# Designing a nanobody against holo-[acyl-carrier-protein] synthase

The target is a holo-[acyl-carrier-protein] synthase from an unclassified gammaproteobacterium. The site is a mostly helical surface with adjoining loops, mixing charged and hydrophobic side chains.

Target sequence: MIYGIGSDIVKISRIKKIFDIYSDNFAIRILLKEELIKFYESNNKVRFLAMRFAAKEAIVKAMGTGLSKGIWLKDIGIDQDDKGKPFVIFSDKGMKIKESLGIGSSYISLSDDDGLVVAFSVLMSLGKR

Starting nanobody, 120 residues: QVQLQESGGGLVQAGGSLRLSCAASGRTLSNFDVAWFRQTPGKEREFVAAIGSSGIRPLYADSVKGRLTISRGNAKNTVSLQMNVLKPDDTAVYYCAAWEADEPIPNVYWGQGTQVTVSS

The predicted pose of the binder on its target:
Amino acid sequence: MIYGIGSDIVKISRIKKIFDIYSDNFAIRILLKEELIKFYESNNKVRFLAMRFAAKEAIVKAMGTGLSKGIWLKDIGIDQDDKGKPFVIFSDKGMKIKESLGIGSSYISLSDDDGLVVAFSVLMSLGKR
Amino acid sequence: QVQLQESGGGLVQAGGSLRLSCAASGRTLSNFDVAWFRQTPGKEREFVAAIGSSGIRPLYADSVKGRLTISRGNAKNTVSLQMNVLKPDDTAVYYCAAWEADEPIPNVYWGQGTQVTVSS
Repeated sequence: MIYGIGSDIVKISRIKKIFDIYSDNFAIRILLKEELIKFYESNNKVRFLAMRFAAKEAIVKAMGTGLSKGIWLKDIGIDQDDKGKPFVIFSDKGMKIKESLGIGSSYISLSDDDGLVVAFSVLMSLGKR
Repeated sequence: QVQLQESGGGLVQAGGSLRLSCAASGRTLSNFDVAWFRQTPGKEREFVAAIGSSGIRPLYADSVKGRLTISRGNAKNTVSLQMNVLKPDDTAVYYCAAWEADEPIPNVYWGQGTQVTVSS
């Protein structure tokens, strides 16, 4: 059963403006420690941040709680498998909130074109056993 | 408000060791994530290592795995970077940064940096 869906669209130029002002501090504020390693290895740091920002926003929307349950962008992360497929990870706090909401599998898809990033998320309910 | 001060840098021969320390004043680091970065003039800053407020699983850049160890010194309110088998490529200014682990939009605090020079 689907728990929720969410989408977000981000202009890369908006992220560039923020990054030009705040640099590493912006990345540190929104990325999980696990994501920071990948960010510093990235050849296109602004695009990396735009992709992550859109993905995290889409997932927060799919959770449907906004800030009222204490989940923040820094509690949600994106990693990749060996083939480059993105998947969702959570901070310890994010994982507790995810479990408390009865959310099971979490899915994310990303695309970018013409200076825009689109993210789409589907969160599944935990099945009853 | 947190102030960070790095120490322990210096000149060392290739293959040698140094221990860097990041000391905090103003607040304890117990609720902070702490990371070490390094930068050579004219190049982008690189991630080196990070340790979470829980201290359970340090993270390392691939270029330093097995040679560097990050750890907390809770009694002295410090985070240390033990650097072994140093290479000329490790020459850089090393910075520590800290931010509160549980804050939704944390302030980020940076140290002033300490120079590490590895001669061949």

All structures and outcomes here are computed predictions, untested by experiment. Numbering runs sequentially along each chain and follows no antibody scheme.

The starting binder meets the target with all three CDR loops and part of its framework. Each candidate adds substitutions to the incumbent, the best design so far, and is compared with it. Substituted residues always belong to the binder.

## 1. L59Y/P104F/V108Q

In CDR2, L59 packs against target K33, E34 and I37. In CDR3, P104 rests on target W72, and V108 on target N25 and I28. Consider L59Y/P104F/V108Q, which greatly worsens predicted binding and is dropped. No reliable complex emerges, so the loss cannot be traced to one position.

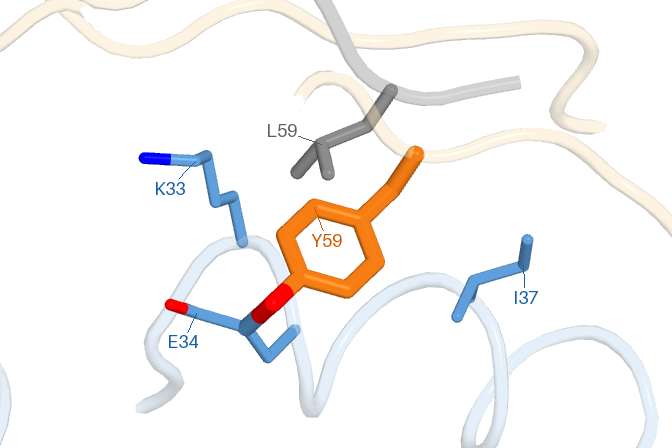
L59Y beside target K33, E34 and I37, with the old side chain gray, the new one orange and target residues blue. Throughout, dashed lines are the polar contacts of just the one model drawn; some don't hold up in repeat predictions, and the text doesn't count them.

## 2. G52E/I105W/P106W

G52 in CDR2 grazes target K33. In CDR3, I105 and P106 lie against target R29, with P106 also making a backbone hydrogen bond. With G52E/I105W/P106W, predicted binding suffers, and the incumbent stays.

E52 forms a salt bridge with K33, W105 spreads over target I18, Y22, F26 and R29, and W106 reaches Y22. However, binder P104 leaves target W72, and binder W99 leaves target L36. The bulky rings may gain their contacts by displacing the loop.

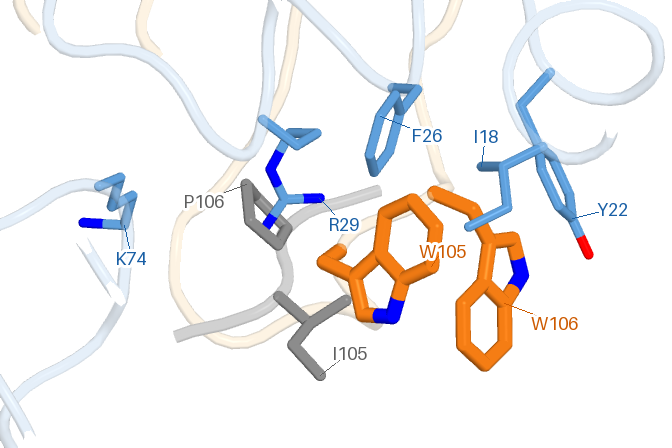
I105W/P106W with target I18, Y22, F26 and R29.

## 3. P104N/I105T/P106D

These CDR3 positions supply nonpolar contact with target W72 and R29. The binder carrying P104N/I105T/P106D falls far short of the incumbent in predicted binding and is discarded. Its placement is uncertain. Removing two prolines may loosen the loop, while the polar replacements offer less greasy surface.

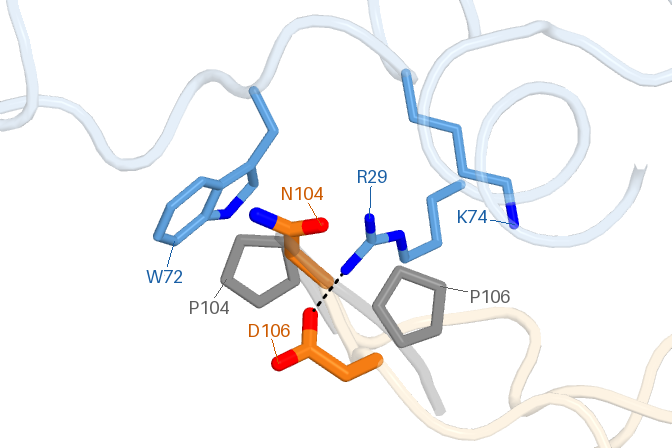
P104N/P106D near target R29, W72 and K74.

## 4. P106L

P106 touches target R29 through both packing and a backbone hydrogen bond. For P106L alone, the prediction is much weaker binding, so proline stays. There is no dependable pose to inspect. Proline restricts the backbone, which may matter in the loop as it stands.

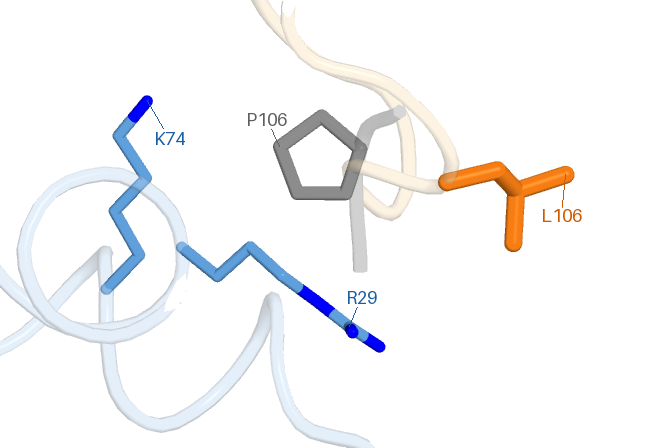
P106L near target R29 and K74.

## 5. W99M/V108L

In CDR3, W99 packs against target I28 and L36, and V108 against target N25 and I28. W99M/V108L is flagged for a large predicted affinity loss and set aside. The model cannot settle on a complex. Both replacements are hydrophobic, suggesting that shape matters around I28 too.

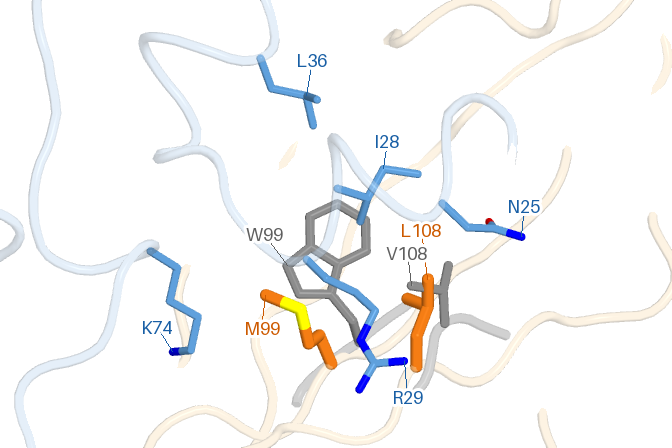
W99M/V108L with target N25, I28, R29 and L36.

## 6. P106S/N107T

P106 sits against target R29, while its neighbor N107 has no lasting target contact. On evaluation, P106S/N107T hurts predicted binding and is not kept. S106 preserves the backbone hydrogen bond but loses the packing, and T107 adds no steady contact. Framework W110 also slips off target D24. The lost packing plausibly contributes.

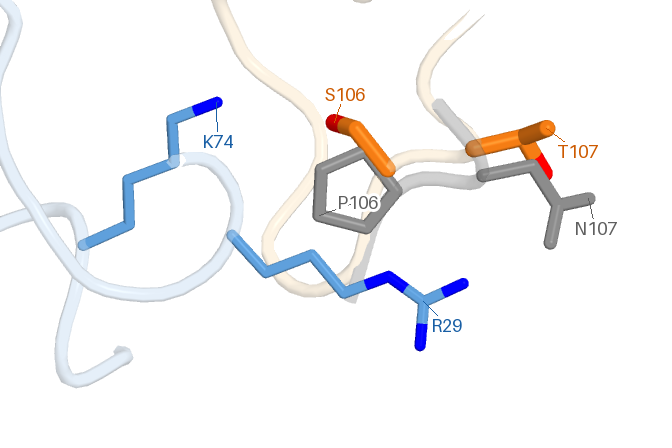
P106S/N107T near target R29 and K74.

## 7. N31D/N107T

Neither N31 in CDR1 nor N107 in CDR3 touches the target consistently. Consider N31D/N107T, which sharply worsens predicted binding and is rejected. No trustworthy pose results, and the original contacts do not explain why.

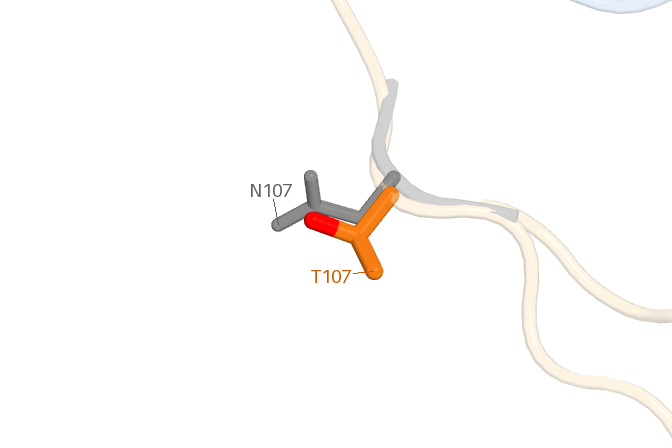
N107T, with no target residue near enough to draw.

## 8. D102N/P106I/V108E

In CDR3, D102 brushes target K93, P106 contacts target R29, and V108 lies on target N25 and I28. With D102N/P106I/V108E, predicted binding suffers badly, and the incumbent stands. The complex is unresolved. A carboxylate beside hydrophobic I28 could be costly, though the other substitutions may share responsibility.

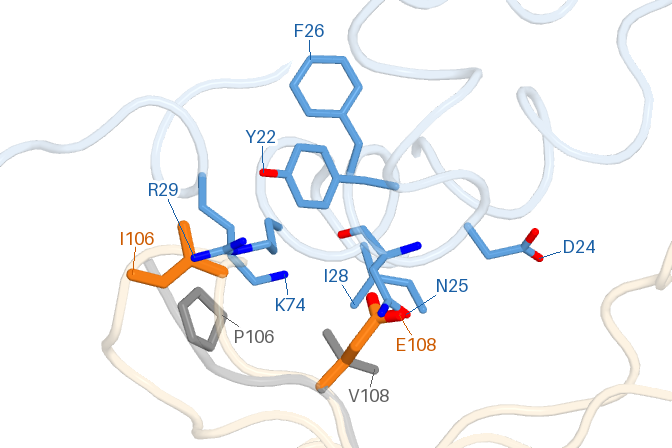
P106I/V108E, overlaid on the earlier design's pose, near target Y22, D24, N25, F26, I28 and R29.

## 9. G52I

G52 has no side chain and only skims target K33. The binder carrying G52I greatly underperforms the incumbent in predicted binding, so glycine remains. No credible pose is found. A branched hydrophobe may crowd this spot while offering nothing to the lysine's charge.

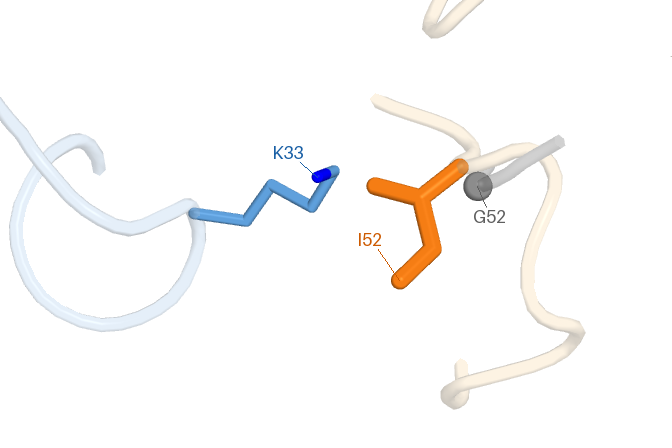
G52I beside target K33.

## 10. I105N/P106L

I105 and P106 both lean on target R29. For I105N/P106L, the prediction is improved binding, and this candidate becomes the incumbent.

N105 hydrogen-bonds to R29 through backbone and side chain, while L106 packs against target Y22, F26 and R29. Binder F37 gains target I28, F47 gains target L36, and W99 trades L36 for R29. Since P106L alone fares poorly, leucine's value depends on its neighbor. Asparagine probably secures the loop on the arginine in a way that lets leucine reach the aromatic rings.

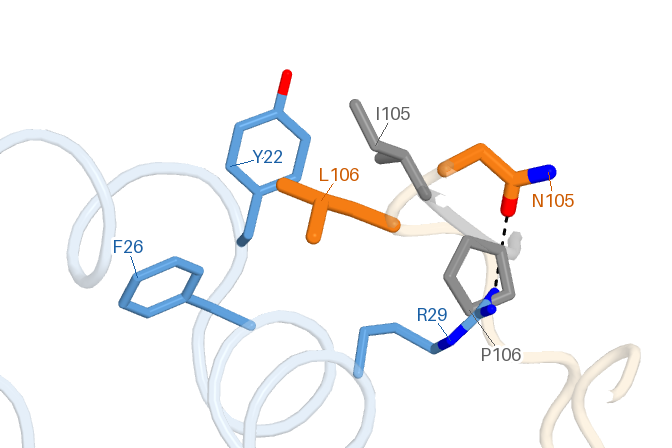
I105N/P106L, with the old binder overlaid on the new pose, beside target Y22, F26 and R29.

## 11. E100Q

E100 in CDR3 makes a backbone hydrogen bond to target R29. E100Q registers as roughly neutral for predicted affinity and is not adopted. Q100 keeps the same bond, suggesting that the charge here matters little.

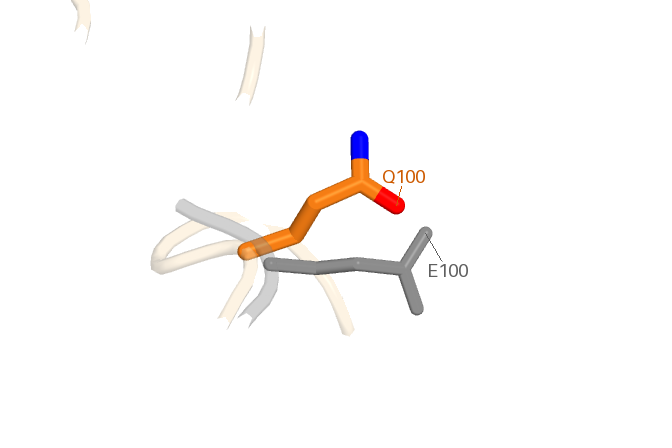
E100Q, with no target residue close enough to draw.

## 12. D33T/P104L/L106S

In the incumbent, D33 in CDR1 forms a salt bridge with target K74. P104 touches target W72, and L106 covers target Y22, F26 and R29. On evaluation, D33T/P104L/L106S severely hurts predicted binding and is dropped. No pose is convincing. Giving up both a charge pair and the leucine's packing is a plausible cause.

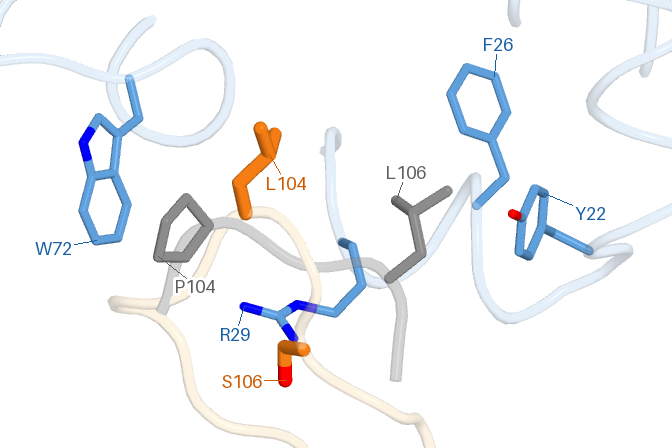
P104L/L106S, overlaid on the earlier design's pose, near target Y22, F26, R29 and W72.

## 13. D102P/E103I/N105D

D102 now forms a salt bridge with target K93, while E103 and N105 hydrogen-bond to target R29. Consider D102P/E103I/N105D, which makes predicted binding far worse and is discarded. The binder has no clear placement. Aspartate might seem a natural partner for arginine, but the combination also removes two acids and may distort the backbone that holds R29.

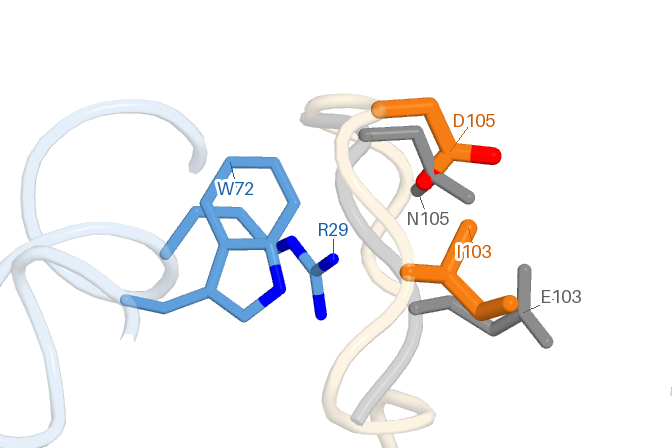
E103I/N105D near target R29 and W72.

## 14. L59H/E100N/N107L

L59 packs against target K33 and E34, while E100 and N107 now both make backbone hydrogen bonds to target R29. With L59H/E100N/N107L, predicted binding improves, and all three are carried forward.

H59 retains the packing and adds a hydrogen bond to E34, while N100 and L107 preserve the backbone bonds. Histidine's polar ring may suit these charged neighbors better than leucine, but its contribution is not isolated.

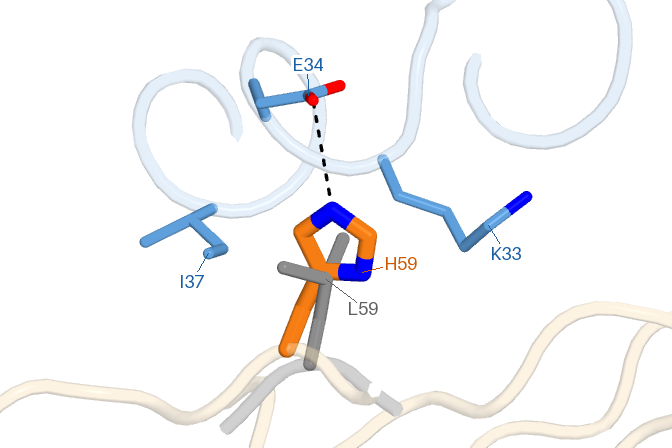
L59H with target K33, E34 and I37.

## 15. G52S/I56G/P104Y

G52 grazes target K33, I56 in CDR2 makes no steady contact, and P104 rests on target W72. The binder carrying G52S/I56G/P104Y outperforms the incumbent in predicted binding and replaces it.

Y104 keeps the W72 packing and hydrogen-bonds to target K93 and the backbone of target G70. S52 and G56 gain no contacts. Tyrosine's pairing of ring and hydroxyl offers a likely explanation, although the CDR2 changes could act through loop shape.

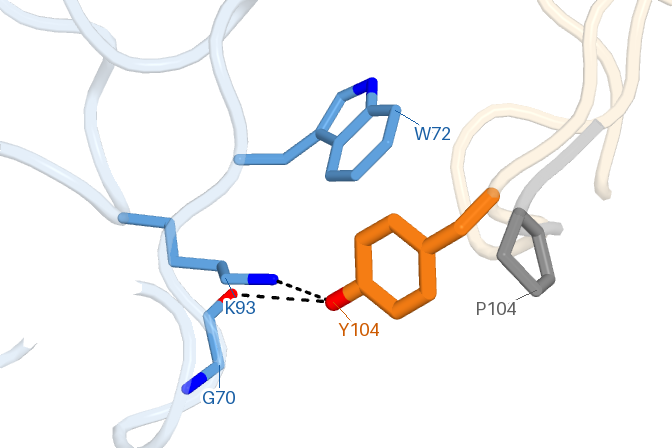
P104Y with target G70, W72 and K93.

## 16. S52D

S52 makes only glancing contact with target K33. For S52D, the prediction is stronger binding, and it joins the incumbent.

D52 forms a salt bridge with K33. Binder W99 also gains packing on that lysine, while H59 loses its packing on target E34. This single substitution suggests that a short acid suits the spot. Glutamate makes the same bridge in candidate 2, where two tryptophans obscure its effect.

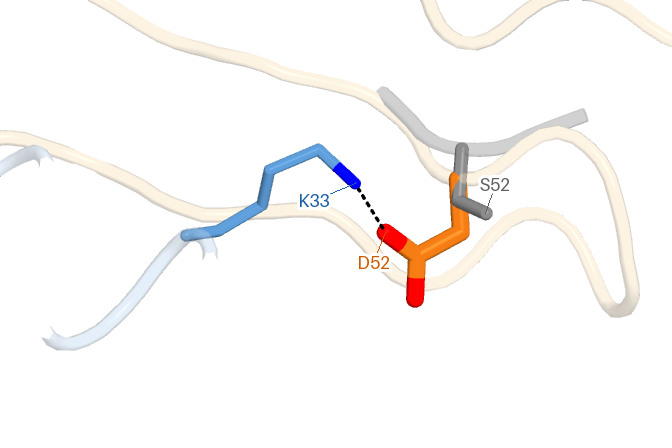
S52D beside target K33.

## 17. D52G/V108A

D52 pairs with target K33, and V108 packs against target N25, I28 and R29. D52G/V108A is flagged for a steep predicted affinity loss and rejected. No reliable complex forms in the model. Removing the acid while shrinking the valine probably weakens two separate anchors.

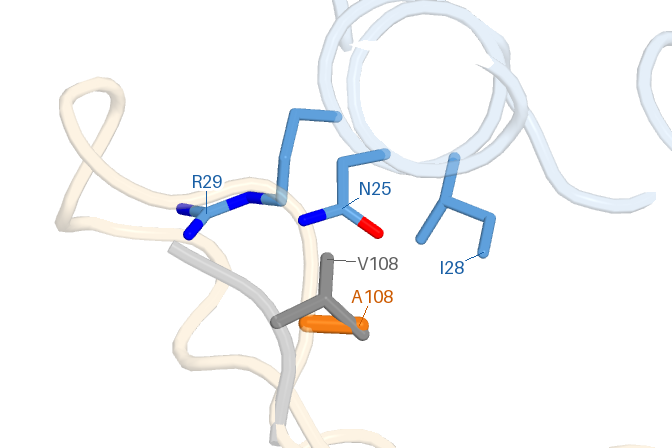
V108A, overlaid on the earlier design's pose, near target N25, I28 and R29.

## 18. D102N/L107V/V108L

D102 now just brushes target W72, L107 makes a backbone hydrogen bond to target R29, and V108 sits on target N25, I28 and R29. On evaluation, D102N/L107V/V108L greatly hurts predicted binding, so the incumbent holds.

N102 still brushes W72, but V107 loses the R29 bond and L108 shifts to target D24 and I28. Binder L106 gains I28, while F37, F47 and A50 lose their packing on target I28, L36 and K33, respectively. The longer side chain at 108 may nudge the whole binder out of place.

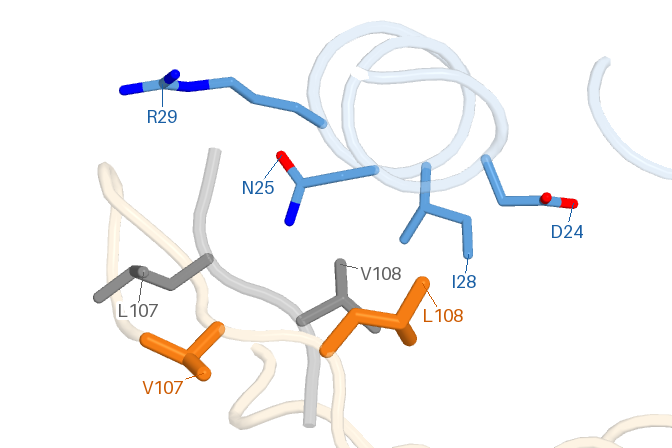
L107V/V108L with target D24, N25, I28 and R29.

## What the predictions favor

The best design is candidate 16, carrying G52D/I56G/L59H/E100N/P104Y/I105N/P106L/N107L. It has a confidently modelled interface and far better predicted binding than the start.

Final sequence: QVQLQESGGGLVQAGGSLRLSCAASGRTLSNFDVAWFRQTPGKEREFVAAIDSSGGRPHYADSVKGRLTISRGNAKNTVSLQMNVLKPDDTAVYYCAAWNADEYNLLVYWGQGTQVTVSS

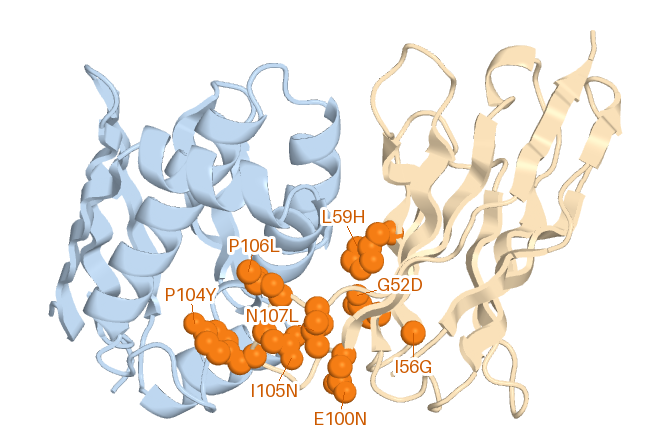
The final complex, with the target pale blue, the binder pale orange and side chains that differ from the start as orange spheres.

The predictions favor a CDR3 that surrounds target R29 with backbone hydrogen bonds, here from positions 100, 103, 105 and 107. Asparagine at 105 adds a side-chain bond and works together with leucine at 106, which covers target Y22 and F26. Tyrosine at 104 appears to suit target W72, although its extra hydrogen bonds do not persist in the final model.

Target K33 favors short acids, supplied by binder D33 and D52, with H59 packing alongside. Binder E44, R45 and R57 form further salt bridges with target K45, D24 and E34, respectively. Target I28, L36, I37 and Y40 are covered by hydrophobic binder residues: F37, F47, W99, V108 and W110.

The predictions argue against isoleucine at 52, against replacing P106 without a suitable neighbor, and against combinations that strip away acids and packing together. Valine looks safest at 108, since every candidate that changes it fares far worse, though none changes it alone. Finally, added contacts count for little if the designs that gain them disturb the fit elsewhere.